Mutating a nanobody against a DUF4242 domain-containing protein

The target is a DUF4242 domain-containing protein from a Chloroflexota bacterium.

Target sequence: MNYYLAEMKLRVDAGSDLSWIRQVLDAACRRVDGASPGLKILSAVHIPDDGRLSCIVTAAGREDVQRLFDIALLPSARVLEVVDV

Starting nanobody, numbered sequentially rather than by an antibody scheme: EVQLVESGGGLVQAGGSLRLSCAASGSISNILMERWYRQAPGKQRELVASIILGAETNYVDSVKGRFTISRDNAENTLYLQMNSLKPEDTAVYYCWDALRNYRVRGYWGQGTQVTVSS

This is the structural model for those sequences.
């Protein structure tokens, strides 16, 4: 399993509670997990001032992370392999 | 611009059934999350049911086994099938959709009244 940083532009205008975004991401993970075991979202933050979503994800490969966001109906992400420090 | 319009509310006897509809106008292609809420007089609006990415459903305990959330993509319509209705289900029911186009945005319907008589 590798660690990935995924970043995308995501402007959100859906009220004050954004926890539903994590529920969508987790549901997408469950849908992909049958084809990509070990795909997990370790953290997800939305940065309102920049209109960005940033995630740390474990996955077998970069393509699994890209598929996650496609299934979640979210914008294209910049996906970088990273190491835990 | 997306607008949500609820329908199907009304007066029904305890033990009866109603099917609520939430029709969306406009292009609806990126539906992230859909929910039904309800608000009884003098109470806070509460979550009733949700459907995530058109598939995964969740329900508040008080309606499990009695209510079913579903979606018809061809009709751009969200449904709430309500069976075995109780007087405590009396409330205004609202649909809520989180949609993505340029930005992610939440949309509320105006509500439909459900009244369950004993």
């Amino acid at each position: 399993m590798n660690y990935y940083l995924a970043e995308m532009k995501l402007r959100v205008d859906a009220g004050s509670d954004l926890s539903w975004i994590r529920q969508v991401l987790d549901a997408a993970c469950r849908r992909v997990d049958g084809a990509s075991p070990g795909l997990k979202i370790l953290s997800a933050v939305h940065i309102p001032d920049d209109g960005r979503l940033s995630c740390i994800v474990t996955a077998a490969g970069r393509e699994d992370v890209q598929r996650l966001f496609d299934i979640a109906l979210l914008p294209s992400a910049r996906v970088l392999e990273v190491v835990d420090v | 611009e997306v607008q949500l319009v609820e329908s199907g509310g009304g007066l029904v006897q305890a033990g009866g059934s109603l099917r609520l509809s939430c029709a969306a106008s406009g292009s609806i292609s990126n539906i992230l999350m859909e929910r039904w809420y309800r608000q009884a007089p003098g109470k806070q609006r509460e979550l009733v049911a949700s459907i995530i990415l058109g598939a995964e459903t969740n329900y508040v305990d008080s309606v499990k086994g009695r209510f079913t959330i579903s979606r018809d993509n061809a009709e751009n319509t969200l449904y709430l099938q309500m069976n075995s209705l109780k007087p405590e289900d009396t409330a205004v029911y609202y649909c809520w959709d989180a949609l993505r186009n340029y930005r992610v945005r939440g949309y509320w319907g105006q509500g439909t009244q459900v009244t369950v008589s004993s």

Every structure and binding effect described here is a computer prediction, not a measurement.

1. The binder's M33, in CDR1, rests against target W20, Q23 and V24. What does M33I do? It gives a better predicted binder and becomes the template, the best design so far, on which later trials build. I33 touches the same residues, while binder R35 gains a salt bridge to target D17 and a hydrogen bond to S19, and binder R100 loses contacts around target L73 to P75. The benefit may come indirectly, through R35.

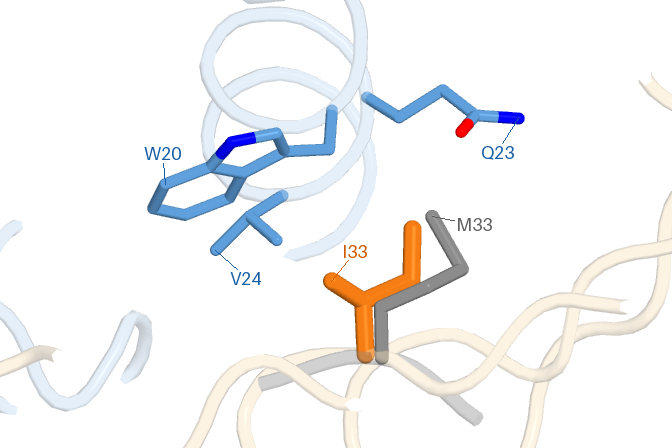
M33I beside target W20, Q23 and V24, with the old side chain gray, the new one orange and target residues blue. These views use one predicted model apiece and draw its polar contacts as dashes; only those that persist from model to model count as bonds in the text.

2. In CDR3, binder R100 hydrogen-bonds to the backbone of target L74. How does R100Q fare? The mutation is predicted to be very harmful, and the nanobody can no longer be placed reliably. Glutamine also donates hydrogen bonds, but it is shorter and uncharged, so it may hold that backbone poorly.

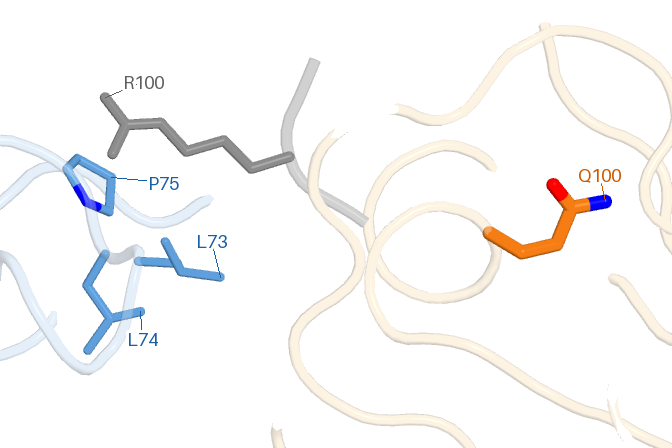
R100Q laid onto the earlier design's pose, with target L73, L74 and P75.

3. Binder L32 (CDR1) lies against target V24, L73 and L74, while A55 (CDR2) only grazes target R31. What follows from L32V with A55G? The variant is a much poorer predicted binder, with no dependable pose. Valine may be too short for this hydrophobic patch, or glycine may loosen CDR2; the trial cannot separate the two.

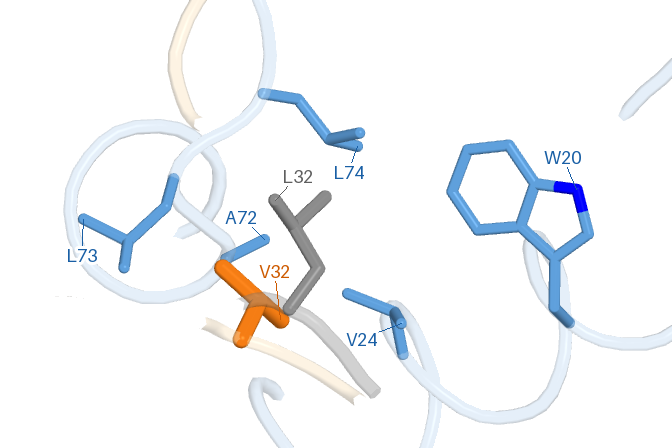
L32V with target W20, V24, A72, L73 and L74.

4. What if L32F enlarges that same binder side chain, and N58S shortens a CDR2 residue that brushes target Q23? The pair is predicted to be very harmful, leaving the binding mode uncertain. A rigid ring could crowd target V24, L73 and L74, although serine may share the blame.

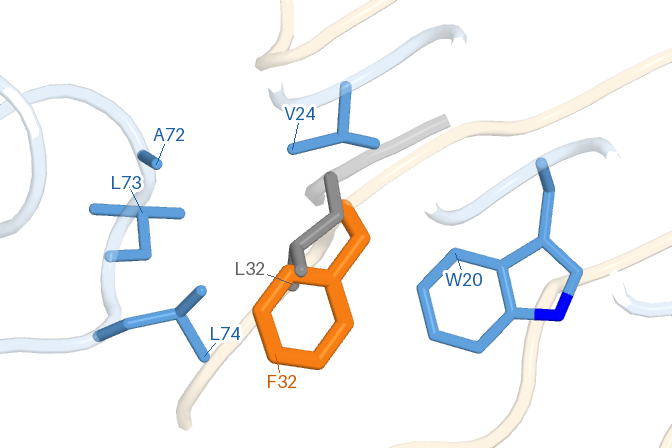
L32F among target W20, V24, A72, L73 and L74.

5. Binder R35 forms a salt bridge with target D17, hydrogen-bonds to S19 and Q23, and leans on W20. Can R35Y take over these jobs? This is a far poorer predicted binder, and no credible complex emerges. Tyrosine can stack and hydrogen-bond, but it lacks the positive charge and branched polar tip that probably suit this site.

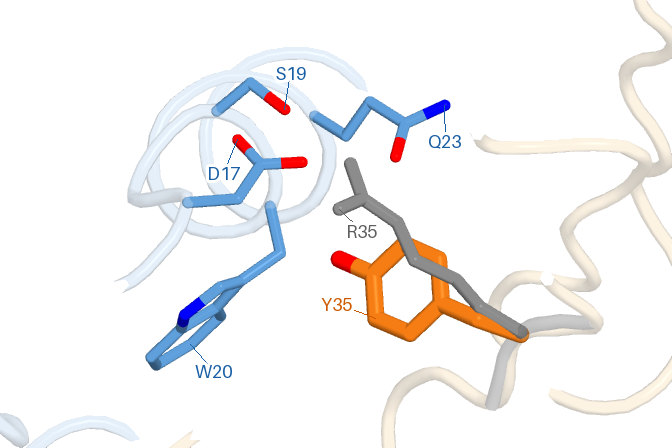
R35Y laid onto the earlier design's pose, with target D17, S19, W20 and Q23.

6. Binder I52, in CDR2, covers helix residues Q23, V24 and A27 of the target, and L32 meets V24, L73 and L74. How does L32F do alongside I52T? Together they are predicted to be very harmful, with no trustworthy placement. Threonine brings a hydroxyl to a largely nonpolar surface, which could add to any crowding by phenylalanine.

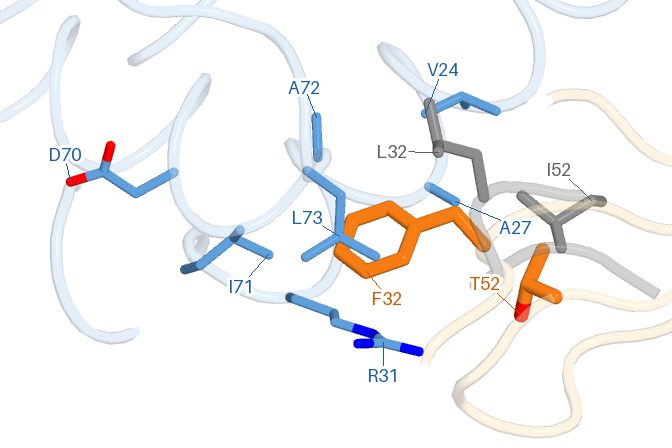
L32F and I52T laid onto the earlier design's pose, with target V24, A27, R31, D70, I71, A72 and L73.

7. What happens with L32F and N58F, which put rings at the binder's contact with target V24, L73 and L74 and at its light touch on Q23? The result is a much poorer predicted binder whose pose is unresolved. L32F has now fared badly with three different partners, making it the likely culprit, though it is never tested alone.

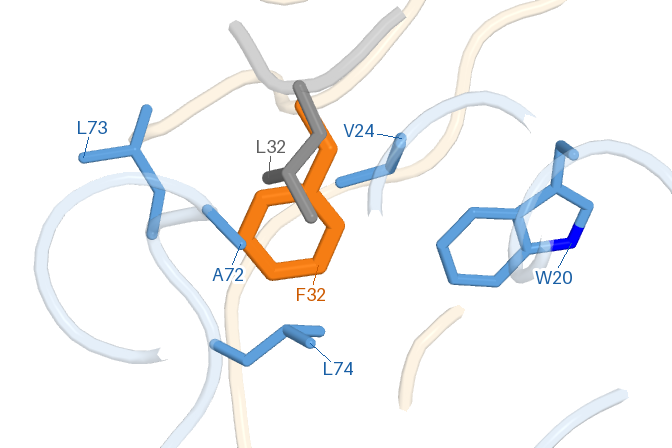
L32F near target W20, V24, A72, L73 and L74.

8. Binder I33 sits on target W20, Q23 and V24, whereas T57, in CDR2, has no lasting contact with the target. What is the effect of I33K plus T57K? They are predicted to be strongly harmful, and no convincing pose remains. Burying a charge against tryptophan and valine is a plausible cause, but an effect of K57 cannot be excluded.

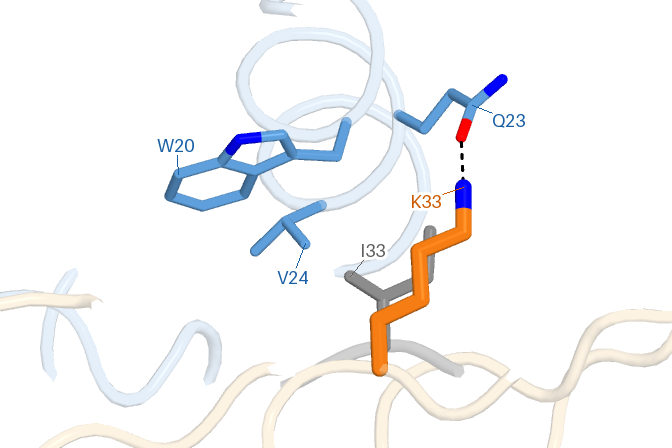
I33K with target W20, Q23 and V24.

9. Binder I33 and R35 both touch target W20 and Q23, with I33 also reaching V24, and R35 reaching D17 and S19. How do I33V and R35H combine? They make a far poorer predicted binder. V33 keeps W20 and V24, but H35 only skims W20 and Q23, and binder R100 loses its bond to the target L74 backbone. The missing links to D17 and S19 seem the likeliest cause.

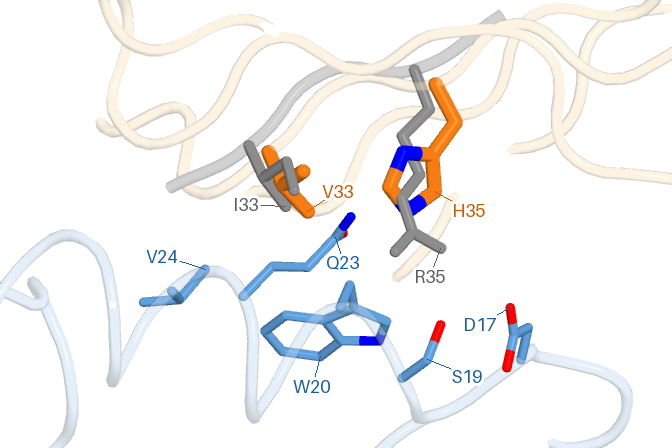
I33V and R35H with target D17, S19, W20, Q23 and V24.

10. What does R35H do alone, replacing the binder's link to target D17, S19, W20 and Q23? It is predicted to be very harmful, this time without a reliable pose, so it could account for trial 9 by itself. Histidine is short and mostly neutral. Together with the tyrosine result, this suggests a need for arginine's reach and charge.

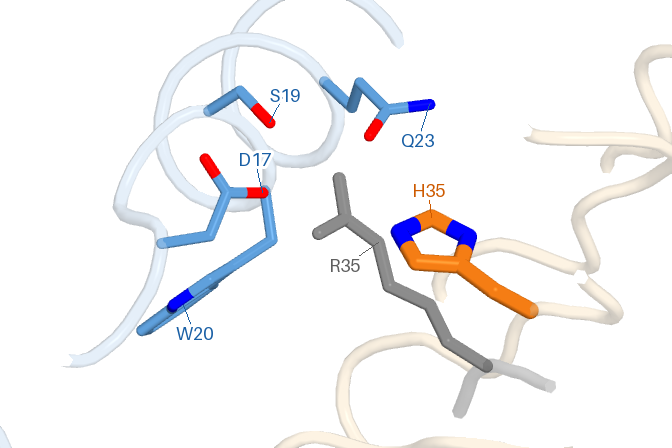
R35H with target D17, S19, W20 and Q23.

11. Binder I33 contacts target W20, Q23 and V24, and R100 holds the L74 backbone. What comes of pairing I33Y with R100Q? The variant is a much poorer predicted binder. Y33 keeps those contacts and hydrogen-bonds to Q23, and binder R103 and V104 engage target R11. However, Q100 hardly reaches target L73 and P75, binder R35 loses target D17 and S19, and binder L32 leaves target V24. Since R100Q is damaging alone, tyrosine's own effect stays unclear.

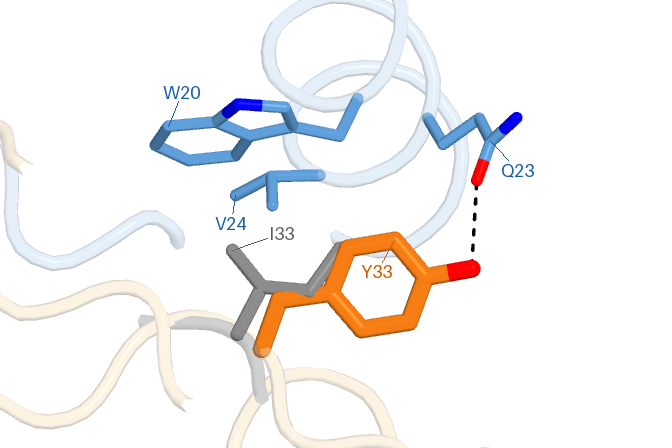
I33Y with target W20, Q23 and V24.

12. Binder V104, in CDR3, nestles against target L10, W20 and P75. What does V104F change? It is predicted to be harmful. F104 keeps L10 and P75 but trades W20 for L74. Binder R100 now lies against target L73 and loses its bond to the L74 backbone, while binder N30 loses L73. The larger ring probably disturbs its neighbors' fit along this target loop.

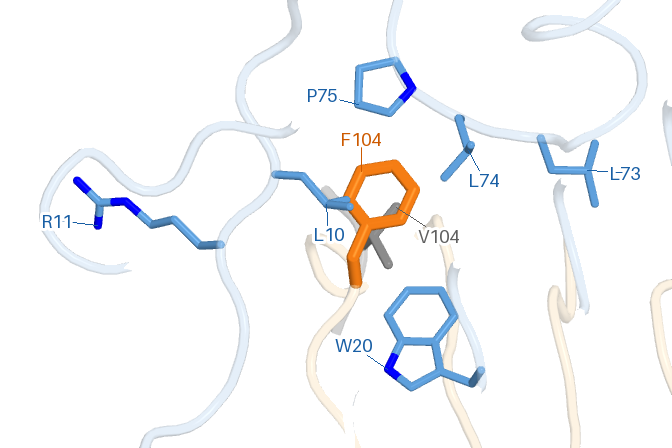
V104F with target L10, R11, W20, L73, L74 and P75.

13. Binder L32 touches target V24, L73 and L74, and G54, in CDR2, grazes target R31. Where do L32I and G54E lead? They yield a better predicted binder, which becomes the template. I32 meets W20, V24 and L73, while E54 finds no stable partner. Binder R100 gains contact with target L73, though binder N30 loses it and binder E56 leaves target A27. Isoleucine may fit the patch better at the same size, but neither mutation is isolated.

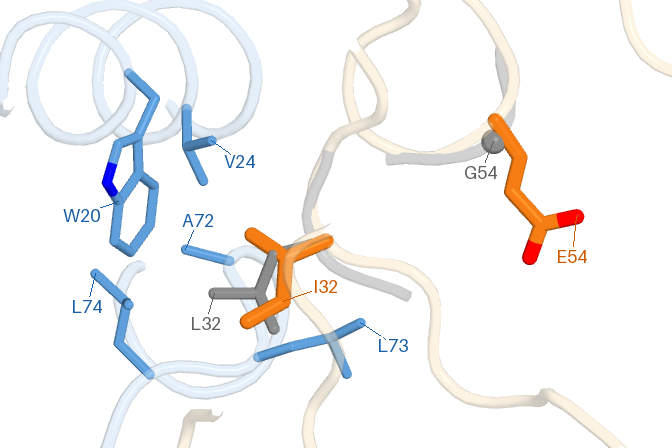
L32I with target W20, V24, A72, L73 and L74.

14. Binder I32 now rests on target W20, V24 and L73, while R100 lies along L73 and bonds to the L74 backbone. What about the conservative pair I32L and R100K? It is predicted to be very harmful. L32 misses V24, and K100 only brushes L73, without the backbone bond. Leucine served in earlier templates, so lysine is the stronger suspect: charge alone may not replace arginine's flat, hydrogen-bonding tip.

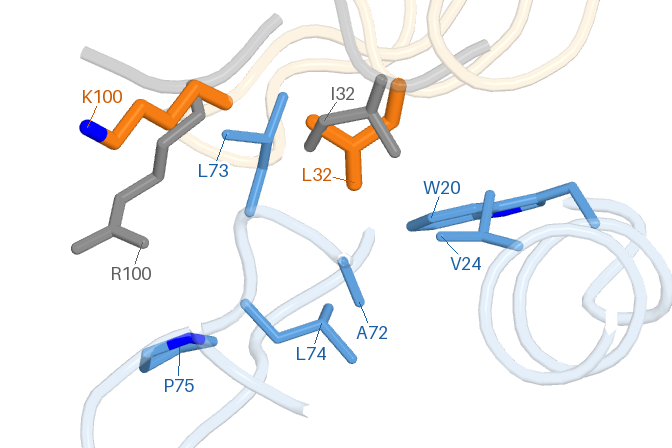
I32L and R100K with target W20, V24, A72, L73, L74 and P75.

15. In CDR2, binder L53 fits among target V24, A28, R31, A72 and L73, with a backbone hydrogen bond to R31, while S50 lightly touches target Q23. How do S50P and L53I perform? The design is a far poorer predicted binder and has no well-defined pose. Proline could distort the strand entering CDR2, or isoleucine's earlier branch could misfit the pocket between the target's helices.

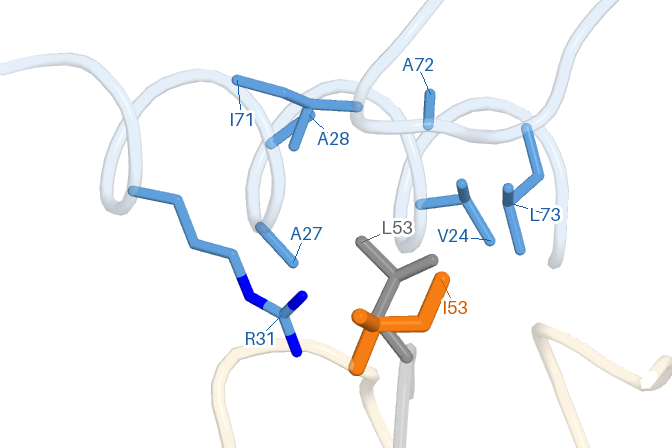
L53I laid onto the earlier design's pose, with target V24, A27, A28, R31, I71, A72 and L73.

16. Binder A55 (CDR2) and G106 (CDR3) make only faint contact with target R31 and D13, respectively. What is the effect of A55E with G106Q? The pair is predicted to be helpful and is kept in the template. E55 forms a salt bridge with R31, and Q106 hydrogen-bonds to the target R11 backbone and rests on V12, although binder I32 loses target W20. Each new side chain finds a partner at the interface's edge, so either or both may contribute.

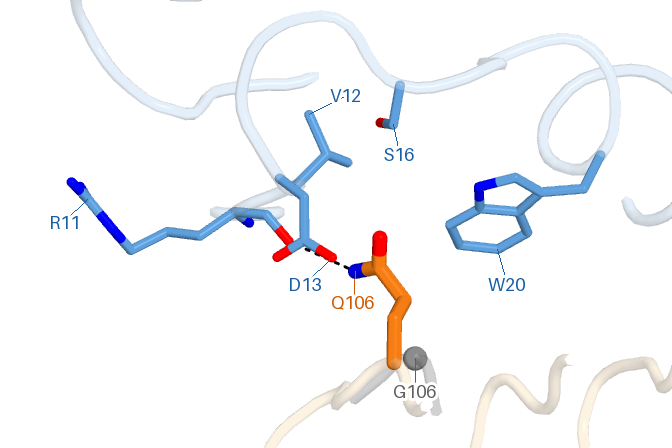
G106Q with target R11, V12, D13, S16 and W20.

17. Binder I33 lies on target W20 and V24, and Q106 engages the R11 backbone and V12. What do I33P and Q106L bring? They produce a much poorer predicted binder that cannot be positioned with confidence. Proline may bend the backbone close to binder R35, and leucine's side chain cannot hydrogen-bond; either could be responsible.

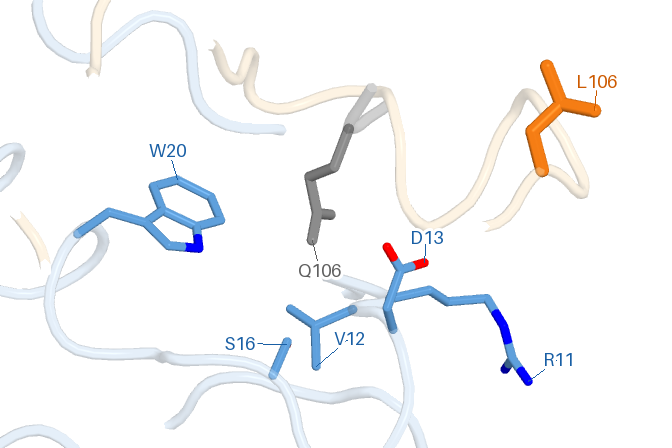
Q106L laid onto the earlier design's pose, with target R11, V12, D13, S16 and W20.

18. How much does I33A matter, trimming the binder side chain on target W20 and V24 to a methyl group? It is predicted to be harmless, with about the same result, and the template keeps I33. A33 scarcely touches either residue, and binder I52 loses target A27, but binder I32 and Q106 pick up W20. These neighbors may compensate, suggesting that bulk at position 33 is dispensable in this template.

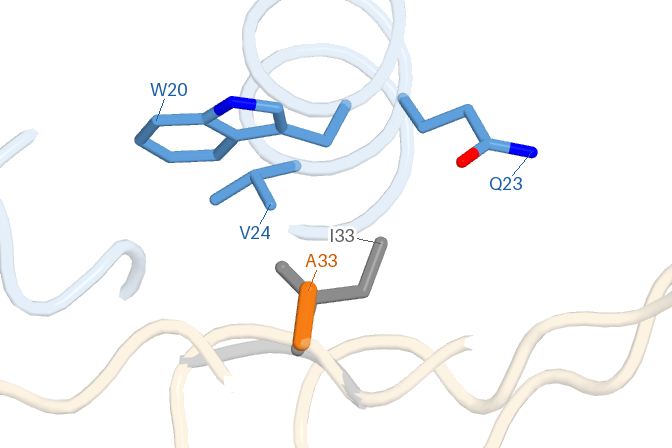
I33A with target W20, Q23 and V24.

19. Binder L53 fills the pocket of target V24, A28, R31, A72 and L73, and W96, in CDR3, rests against target W20. What results from L53Q with W96Y? The combination is predicted to be very harmful, and no firm pose is found. Glutamine puts a polar group into a mostly hydrophobic pocket, and tyrosine offers W20 a smaller ring, but their shares are unknown.

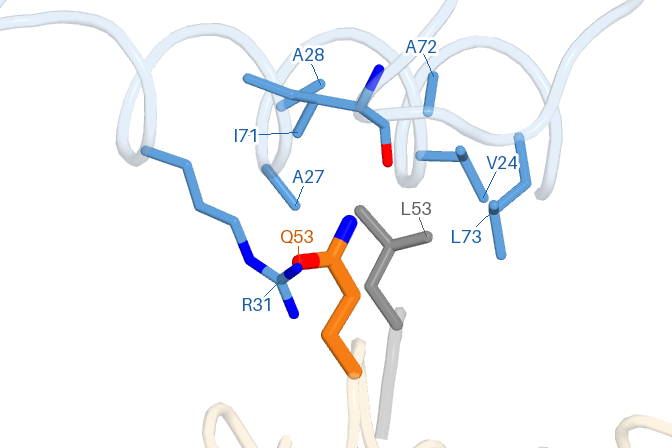
L53Q laid onto the earlier design's pose, with target V24, A27, A28, R31, I71, A72 and L73.

The best design overall comes from trial 16. It carries L32I, M33I, G54E, A55E and G106Q, has a confidently modelled interface, and is a far better predicted binder than the starting nanobody.

Final sequence: EVQLVESGGGLVQAGGSLRLSCAASGSISNIIIERWYRQAPGKQRELVASIILEEETNYVDSVKGRFTISRDNAENTLYLQMNSLKPEDTAVYYCWDALRNYRVRQYWGQGTQVTVSS

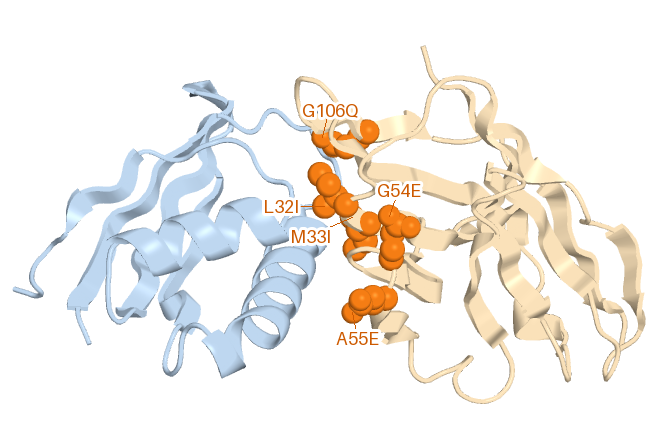
The whole final complex, with the target pale blue, the binder pale orange and side chains that differ from the start as orange spheres.

The predictions favor a binder that covers the target's hydrophobic surface around W20, V24, A72 and L73 with closely fitting side chains. Binder I32, I33, I52 and L53 supply aliphatic packing, W96 and A98 meet target W20, and the compact V104 meets target L10 and P75. Position 33 also tolerates alanine.

The clearest preferences are for two binder arginines, since every variant replacing either is a much poorer predicted binder. R35 ties together target D17, S19, W20 and Q23, with framework Y37 also bonding to D17, and R100 holds the backbone of target L73 and L74. At the edges, the favored design sets binder E55 and E56 against target R31 and R30, and Q106 against the target R11 backbone.

The predictions argue against replacing those arginines or putting phenylalanine at binder position 104. On the weaker evidence of paired mutations, they also discourage valine or phenylalanine at 32, lysine at 33, proline at 33 or 50, and polar side chains at 52 or 53.